# Tuning a minibinder against a halobacterial output domain protein

The target is a halobacterial output domain-containing protein, or possibly one domain of it.

Target sequence: MRHHQRRRTDADTCDPTDPYTGNSLGHEQLLEALVTGLLGGDTLEHLCTDADLPVLVDDTGEPVTVTARTYPDASVLTLDHGIWLELSDGSVFGLTVTVSRRPTVEVQLRG

The binder is a 63-residue miniprotein.

Starting design: QNEYERIATLRFPARFGVEQTTVDLTVSAYRRRDEPNELLDRRRIRLASIIGRIAAAAIERAQ

Here is the predicted structure of the unmutated complex.
């Protein structure tokens, strides 16, 4: 059986009382940051081009821009993790990230 | 918000990291209630699909 050594403190910081250390909740925060960086700014123009869609323009003829913020930064009242996307043409999207817990806890086996 | 109504919700499953943790991405598209526009709504729904697919792909490429 393989003996896995965590990164210096990951195993030590994986306290059962703190579900945010190196577990699914850490994944949610990382994914929020990744998607925020991907979709922020003017990346929508390239996404439209890649999808064979015309670039959307607003009332002034300028390409539609995207503002991406996490739900807390956008003052969205929710317990979910996610990103609120506001486009300059008035379109709004909510991208919610949910990490499904894998059944690795013995409690589940005792049913 | 009462000013917005949801016109679509799309789901995009993804796997994250070496552990292959299951991630469920949900993209909801909204419009202002007082500005119905079927053509723009269709484009919004298609864009929601693109956003979800790109986000899911980025998640699966991240390690």
């Amino acid at each position: 059986m393989r003996h896995h050594q965590r990164r210096r403190t990951d195993a030590d910081t994986c306290d059962p009382t703190d579900p945010y250390t190196g577990n699914s909740l850490g994944h949610e925060q990382l994914l929020e940051a990744l998607v925020t960086g991907l979709l922020g700014g003017d990346t929508l123009e390239h996404l439209c081009t890649d999808a064979d869609l015309p670039v959307l323009v607003d009332d002034t003829g300028e390409p539609v821009t995207v503002t991406a913020r996490t739900y807390p930064d956008a003052s969205v009242l929710t317990l979910d993790h996610g990103i609120w996307l506001e486009l300059s043409d008035g379109s709004v999207f909510g991208l919610t990230v949910t990490v499904s817990r894998r059944p690795t806890v013995e409690v589940q086996l005792r049913g | 918000q009462n000013e917005y109504e949801r016109i679509a919700t799309l789901r995009f499953p993804a796997r994250f990291g070496v552990e292959q943790t299951t991630v469920d991405l949900t993209v909801s598209a909204y419009r202002r209630r007082d500005e119905p526009n079927e053509l723009l709504d269709r484009r919004r729904i298609r864009l929601a699909s693109i956003i979800g697919r790109i986000a899911a792909a980025a998640i699966e490429r991240a390690q």

The site combines a target strand, running from S91 to V99, with neighboring helices rich in leucine. The binder lays its second strand alongside the target's and rests its helix next to them. All structures and binding outcomes here are computed, not measured.

Each candidate carries substitutions in the binder and is compared with the working design, the best one so far, which is initially the starting design.

## Y4N

Problem: Y4, on the binder's first strand, packs against target V92. What does asparagine do here?

Solution: The substitution is predicted to be damaging and is set aside. N4 makes no steady target contact, and packing shifts elsewhere, with binder I51 losing target F93. A short polar side chain probably cannot cover V92 as the ring does.

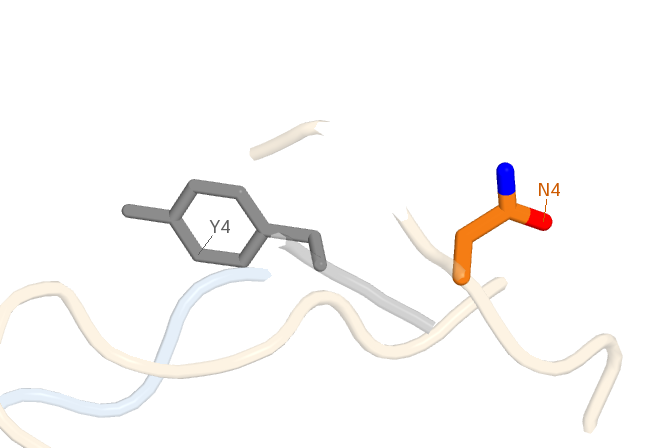
Y4N with the old binder overlaid on the new pose, the old side chain gray and the new orange; target residues, blue in close-ups, are too distant to appear. Only one of the repeated predictions is pictured each time, with dashes for its possible hydrogen bonds; a bond that most other predictions lack is treated as absent in the text.

## A55K

Problem: A55, in the binder's helix, sits against target V35. How does lysine fare?

Solution: Predicted binding is greatly reduced, and the candidate is dropped. The model finds no reliable placement for the binder. A long, charged side chain is likely hard to bury against this hydrophobic surface.

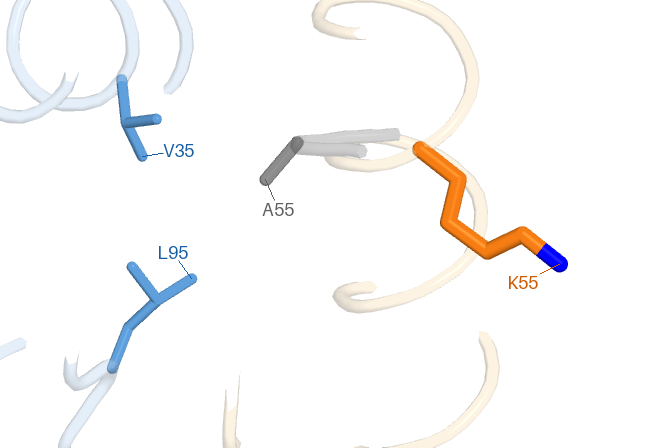
A55K overlaid on the earlier design's pose, with target V35 and L95.

## V23K

Problem: V23, on the binder's second strand, touches target L31. What follows if it becomes lysine?

Solution: Predicted binding is essentially unchanged, so valine stays. K23 packs against target L30 instead. This position may be open enough for lysine's carbon chain to lie on the target while its charge reaches water.

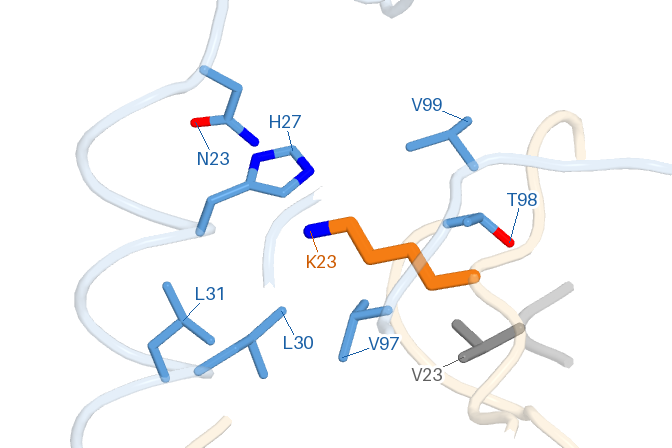
V23K among target residues including H27, L30, L31 and V97.

## T26S

Problem: Binder T26 hydrogen-bonds to target T96, backbone to backbone. Does changing it to serine matter?

Solution: Serine is predicted to be tolerated, without gain, and is not adopted. The same bond persists, as expected for an interaction that does not use the side chain.

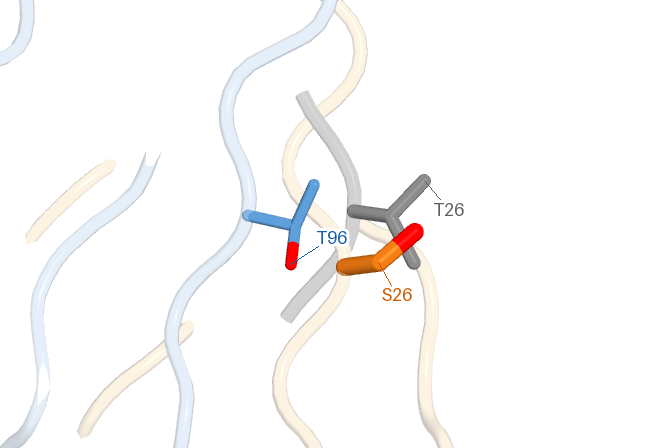
T26S beside target T96.

## F16L/R43Y

Problem: F16, on the binder's first strand, packs against target H27, L30 and L31, while R43 in the helix grazes target L56. What happens with leucine and tyrosine, respectively?

Solution: The modelled interaction is about as strong as before, and the working design stands. Neither new residue holds a steady target contact. The contacts do not explain why losing the phenylalanine's packing costs so little.

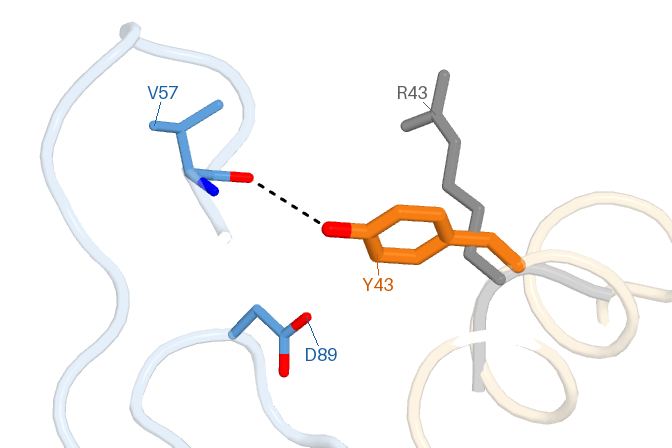
R43Y with the old binder overlaid on the new pose, near target V57 and D89.

## E19K

Problem: E19 lies in a binder loop with no steady target contact. What does reversing its charge do?

Solution: Predicted binding hardly moves, so glutamate remains. K19 only brushes target D18, suggesting that the opposite charges form no useful pair.

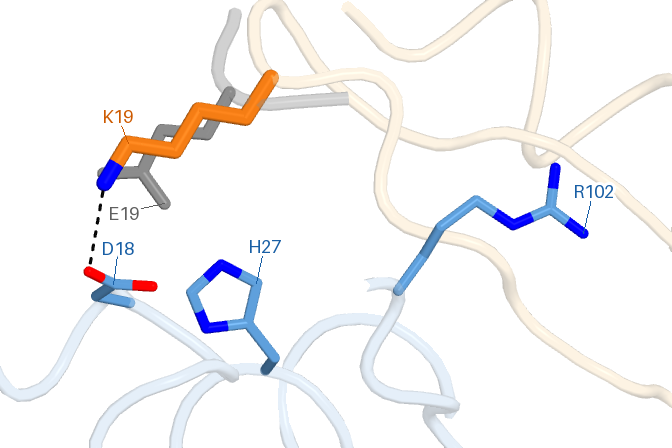
E19K with target D18, H27 and R102.

## I54Q/I59M

Problem: In the binder's helix, I54 packs against target L38 and L47, and I59 against target L31. How do glutamine at 54 and methionine at 59 compare?

Solution: The pair is predicted to be tolerated but is not carried forward. Q54 retains target L47, while M59 meets target L34. Both side chains are flexible, which may let them settle into alternative packing.

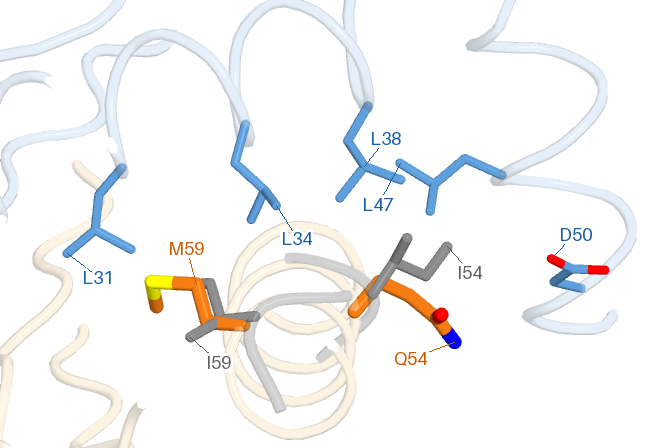
I54Q/I59M with target L31, L34, L38, L47 and D50.

## A55V/I59M

Problem: Binder A55 contacts target V35, and binder I59 contacts target L31. What comes of valine at 55 together with methionine at 59?

Solution: Predicted binding stays level, and neither is kept. V55 lightly touches target L31, V35, L38 and L95, and M59 packs against target L34 and V97. At least in this pairing, position 55 seems to accept modest hydrophobic growth, in contrast to lysine's length and charge.

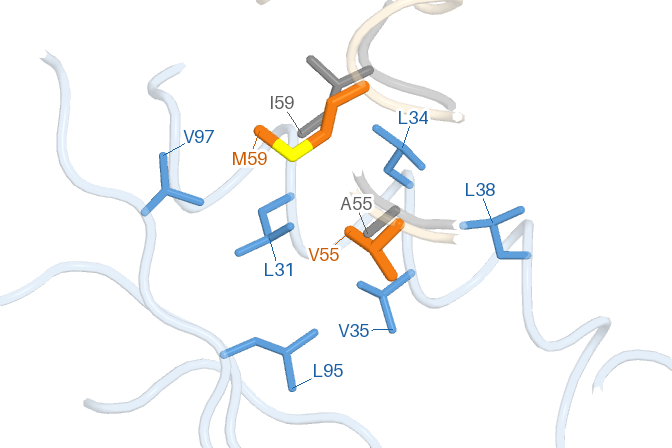
A55V/I59M with target L31, L34, V35, L38, L95 and V97.

## I50R/I54V

Problem: Along the binder's helix, I50 rests on target L53, and I54 on target L38 and L47. What is the effect of arginine at 50 and valine at 54?

Solution: The modelled interaction gets neither stronger nor weaker, leaving the working design in place. R50 only skims target L53, and V54 keeps target L47. The full bulk of these isoleucines appears dispensable.

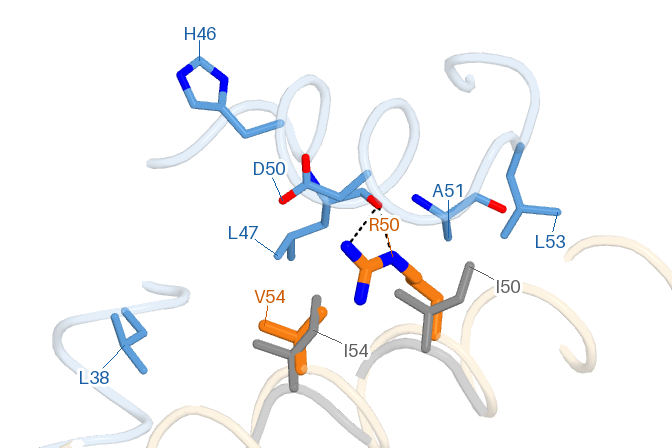
I50R/I54V near target L38, L47, D50 and L53.

## A29V

Problem: A29, on the binder's second strand, lies against target F93. How does the larger valine perform?

Solution: Valine is predicted to be tolerated, with no advantage, so alanine stays. V29 packs against the same ring, and its extra carbons apparently find no new partner.

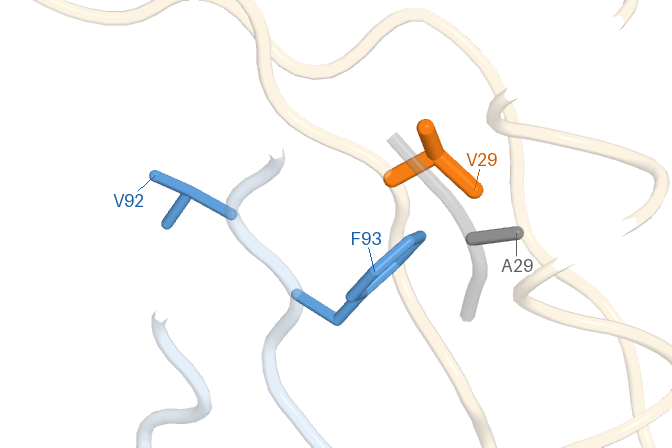
A29V with target V92 and F93.

## T21I/I54A

Problem: T21, on the binder's second strand, grazes target H27, V99 and S100, while I54 packs against target L38 and L47. What do isoleucine at 21 and alanine at 54 do together?

Solution: The pair is predicted to improve binding and enters the working design. I21 packs against target H27, A54 only lightly touches target L44, L47, C48 and L53, and binder I59 gains target V35. Better hydrophobic cover at 21 or a closer helix fit could be responsible, but neither substitution is tested alone.

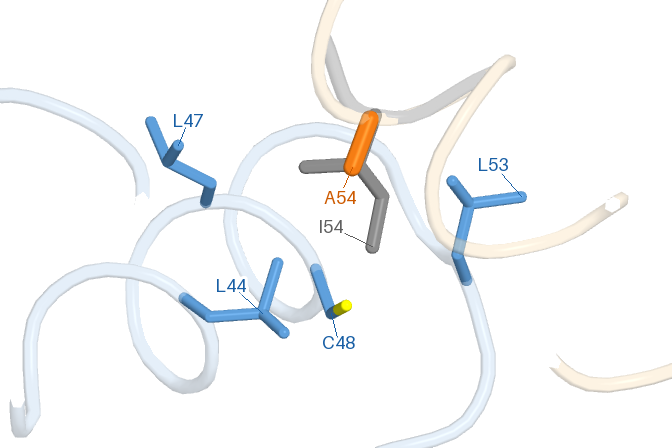
I54A with the old binder overlaid on the new pose, near target L44, L47, C48 and L53.

## V27I

Problem: V27, midway along the binder's second strand, packs against target F93 and L95 in the working design. What does isoleucine change?

Solution: Predicted binding is about the same, and valine is retained. I27 keeps target F93, while binder L25 takes over the contact with target L95. The packing seems to be redistributed without net benefit.

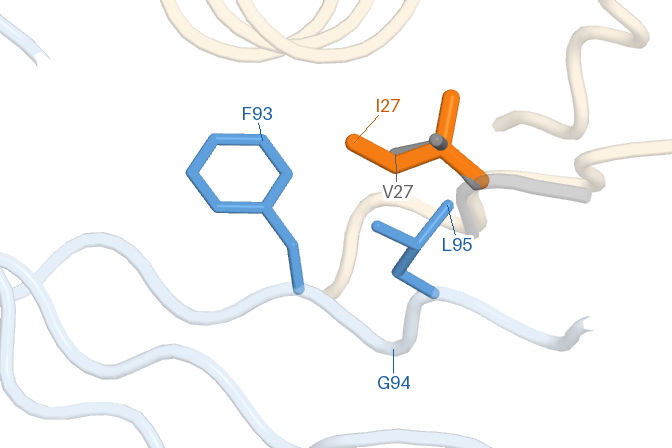
V27I with target F93, G94 and L95.

## L47Y

Problem: L47, in the binder's helix, packs against target L56 and F93. What happens with tyrosine?

Solution: Tyrosine is predicted to be advantageous and joins the working design. Y47 keeps both contacts, adds target L87 and hydrogen-bonds to the backbone of target V57. Binder R43 also forms a salt bridge with target D59. Tyrosine probably suits this spot because its ring covers hydrophobic residues while its hydroxyl reaches a polar partner.

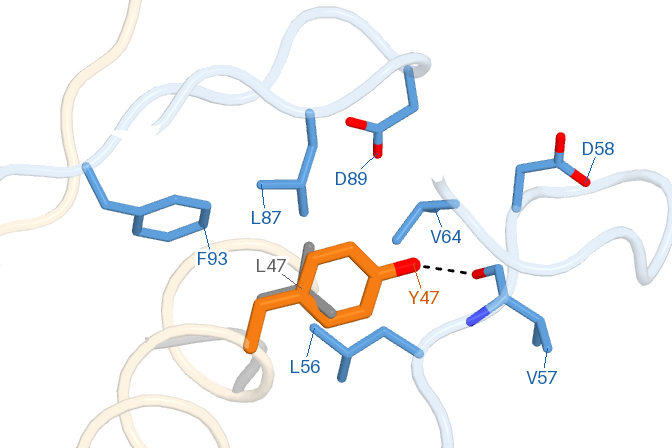
L47Y among target residues including L56, V57, L87 and F93.

## V27R

Problem: Binder V27 still lies against target F93 and L95. How does arginine fare here?

Solution: Arginine is predicted to impair binding severely and is rejected. No dependable bound arrangement emerges. Since isoleucine is tolerated, the likely trouble is forcing a much longer, charged group into hydrophobic packing beside the paired strands.

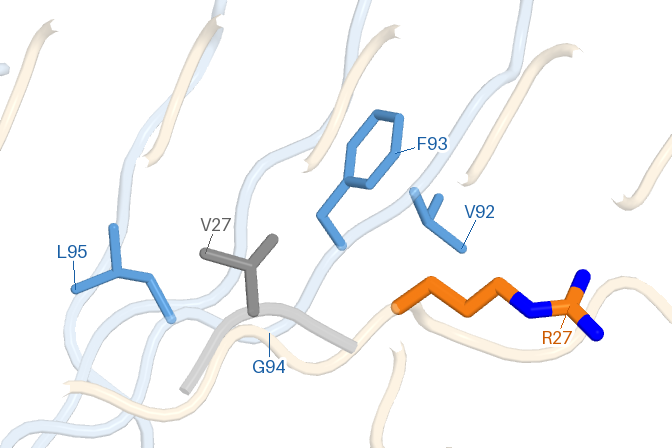
V27R overlaid on the earlier design's pose, with target V92, F93, G94 and L95.

## Q1P

Problem: Q1, at the binder's N-terminus, has no steady target contact. What does proline do there?

Solution: Predicted binding is effectively unchanged, so glutamine stays. P1 packs against target W84, but a contact from a mobile chain end may be worth little.

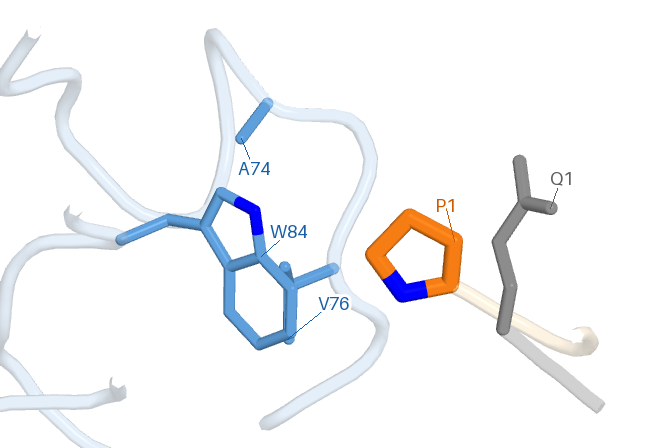
Q1P with target A74, V76 and W84.

## D24F/I51L

Problem: Binder D24 pairs through its backbone with target T98, and I51 in the helix packs against target L56, L85 and F93. What results from phenylalanine at 24 and leucine at 51?

Solution: The combination is predicted to be tolerated and is not adopted. F24 preserves the backbone bond and touches target S100, while L51 trades target L85 for L44. One hydrophobic fit seems to replace another, though opposing effects could be cancelling.

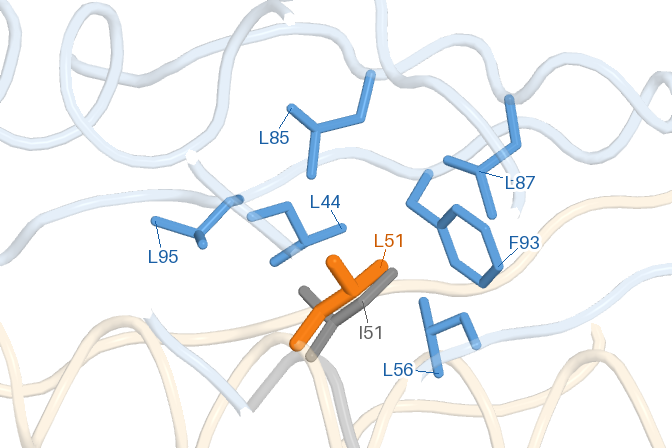
I51L among target L44, L56, L85, L87, F93 and L95.

## R53W

Problem: R53, in the binder's helix, leans on target L53. How does tryptophan compare?

Solution: The modelled interaction holds steady, and arginine remains. W53 meets the same leucine, so its large ring apparently covers little more than arginine's carbon chain does.

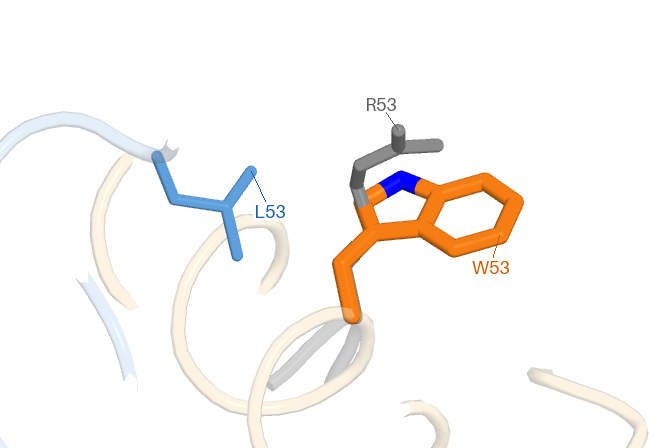
R53W beside target L53.

## E19P

Problem: In the working design, the binder's loop residue E19 just grazes target H27. What is the effect of proline?

Solution: Predicted binding is improved, and proline is kept. P19 only brushes target Y20 and R102, so direct contacts do not explain the gain. Because lysine earlier removed the negative charge without benefit, a stiffer loop leading into the second strand is a plausible reason.

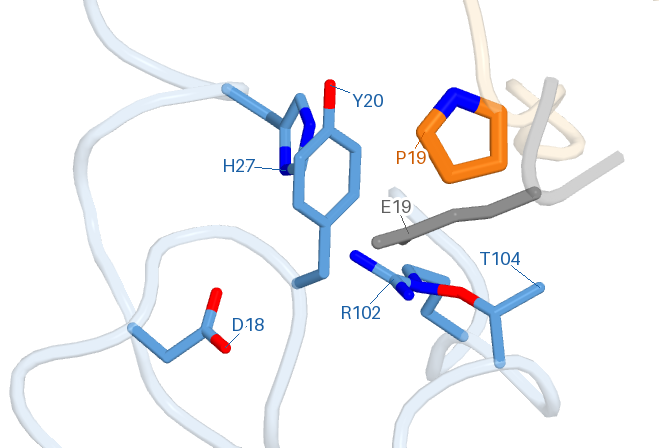
E19P with target D18, Y20, H27, R102 and T104.

## What this target wants from a binder

The best design carries E19P/T21I/L47Y/I54A. Its predicted binding is far stronger than the starting design's, and its interface is modelled with confidence.

Final design: QNEYERIATLRFPARFGVPQITVDLTVSAYRRRDEPNELLDRRRIRYASIIGRAAAAAIERAQ

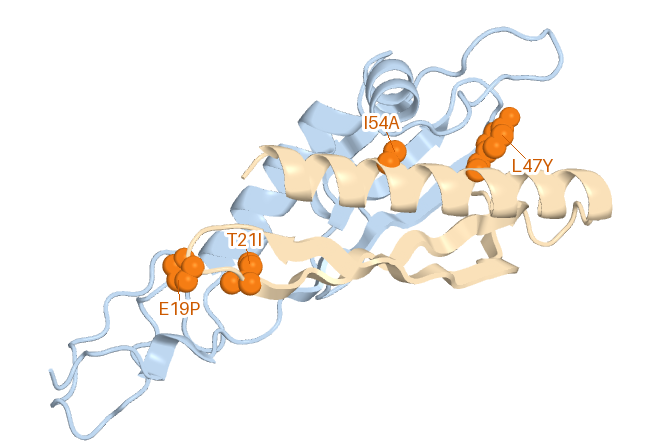
The whole final complex, with the target pale blue, the binder pale orange and side chains that differ from the start as orange spheres.

The predictions favor a paired strand flanked by hydrophobic packing. Binder T22, D24, T26, S28 and Y30 bond through their backbones to target S100, T98, T96, G94 and V92, respectively, and the side chains at 24 and 26 show some freedom. Target F93 is the hub, surrounded by binder V27, A29, Y30, Y47, A48 and I51.

The favored side chains are compact and nonpolar at binder positions 27, 29 and 55, and aliphatic at 51. Tyrosine is preferred over asparagine at 4, against target V92, and over leucine at 47, where it combines packing with a hydrogen bond. Nearby, binder R43 ends up forming salt bridges with target D59 and D89. Proline suits the loop at 19, while isoleucine at 21 and alanine at 54 are supported only as a pair.

Above all, the predictions argue against long, charged side chains at 27 and 55, although lysine at 23 and arginine at 50 are tolerated. Extra hydrophobic surface at 1, 29 or 53 brings no predicted gain.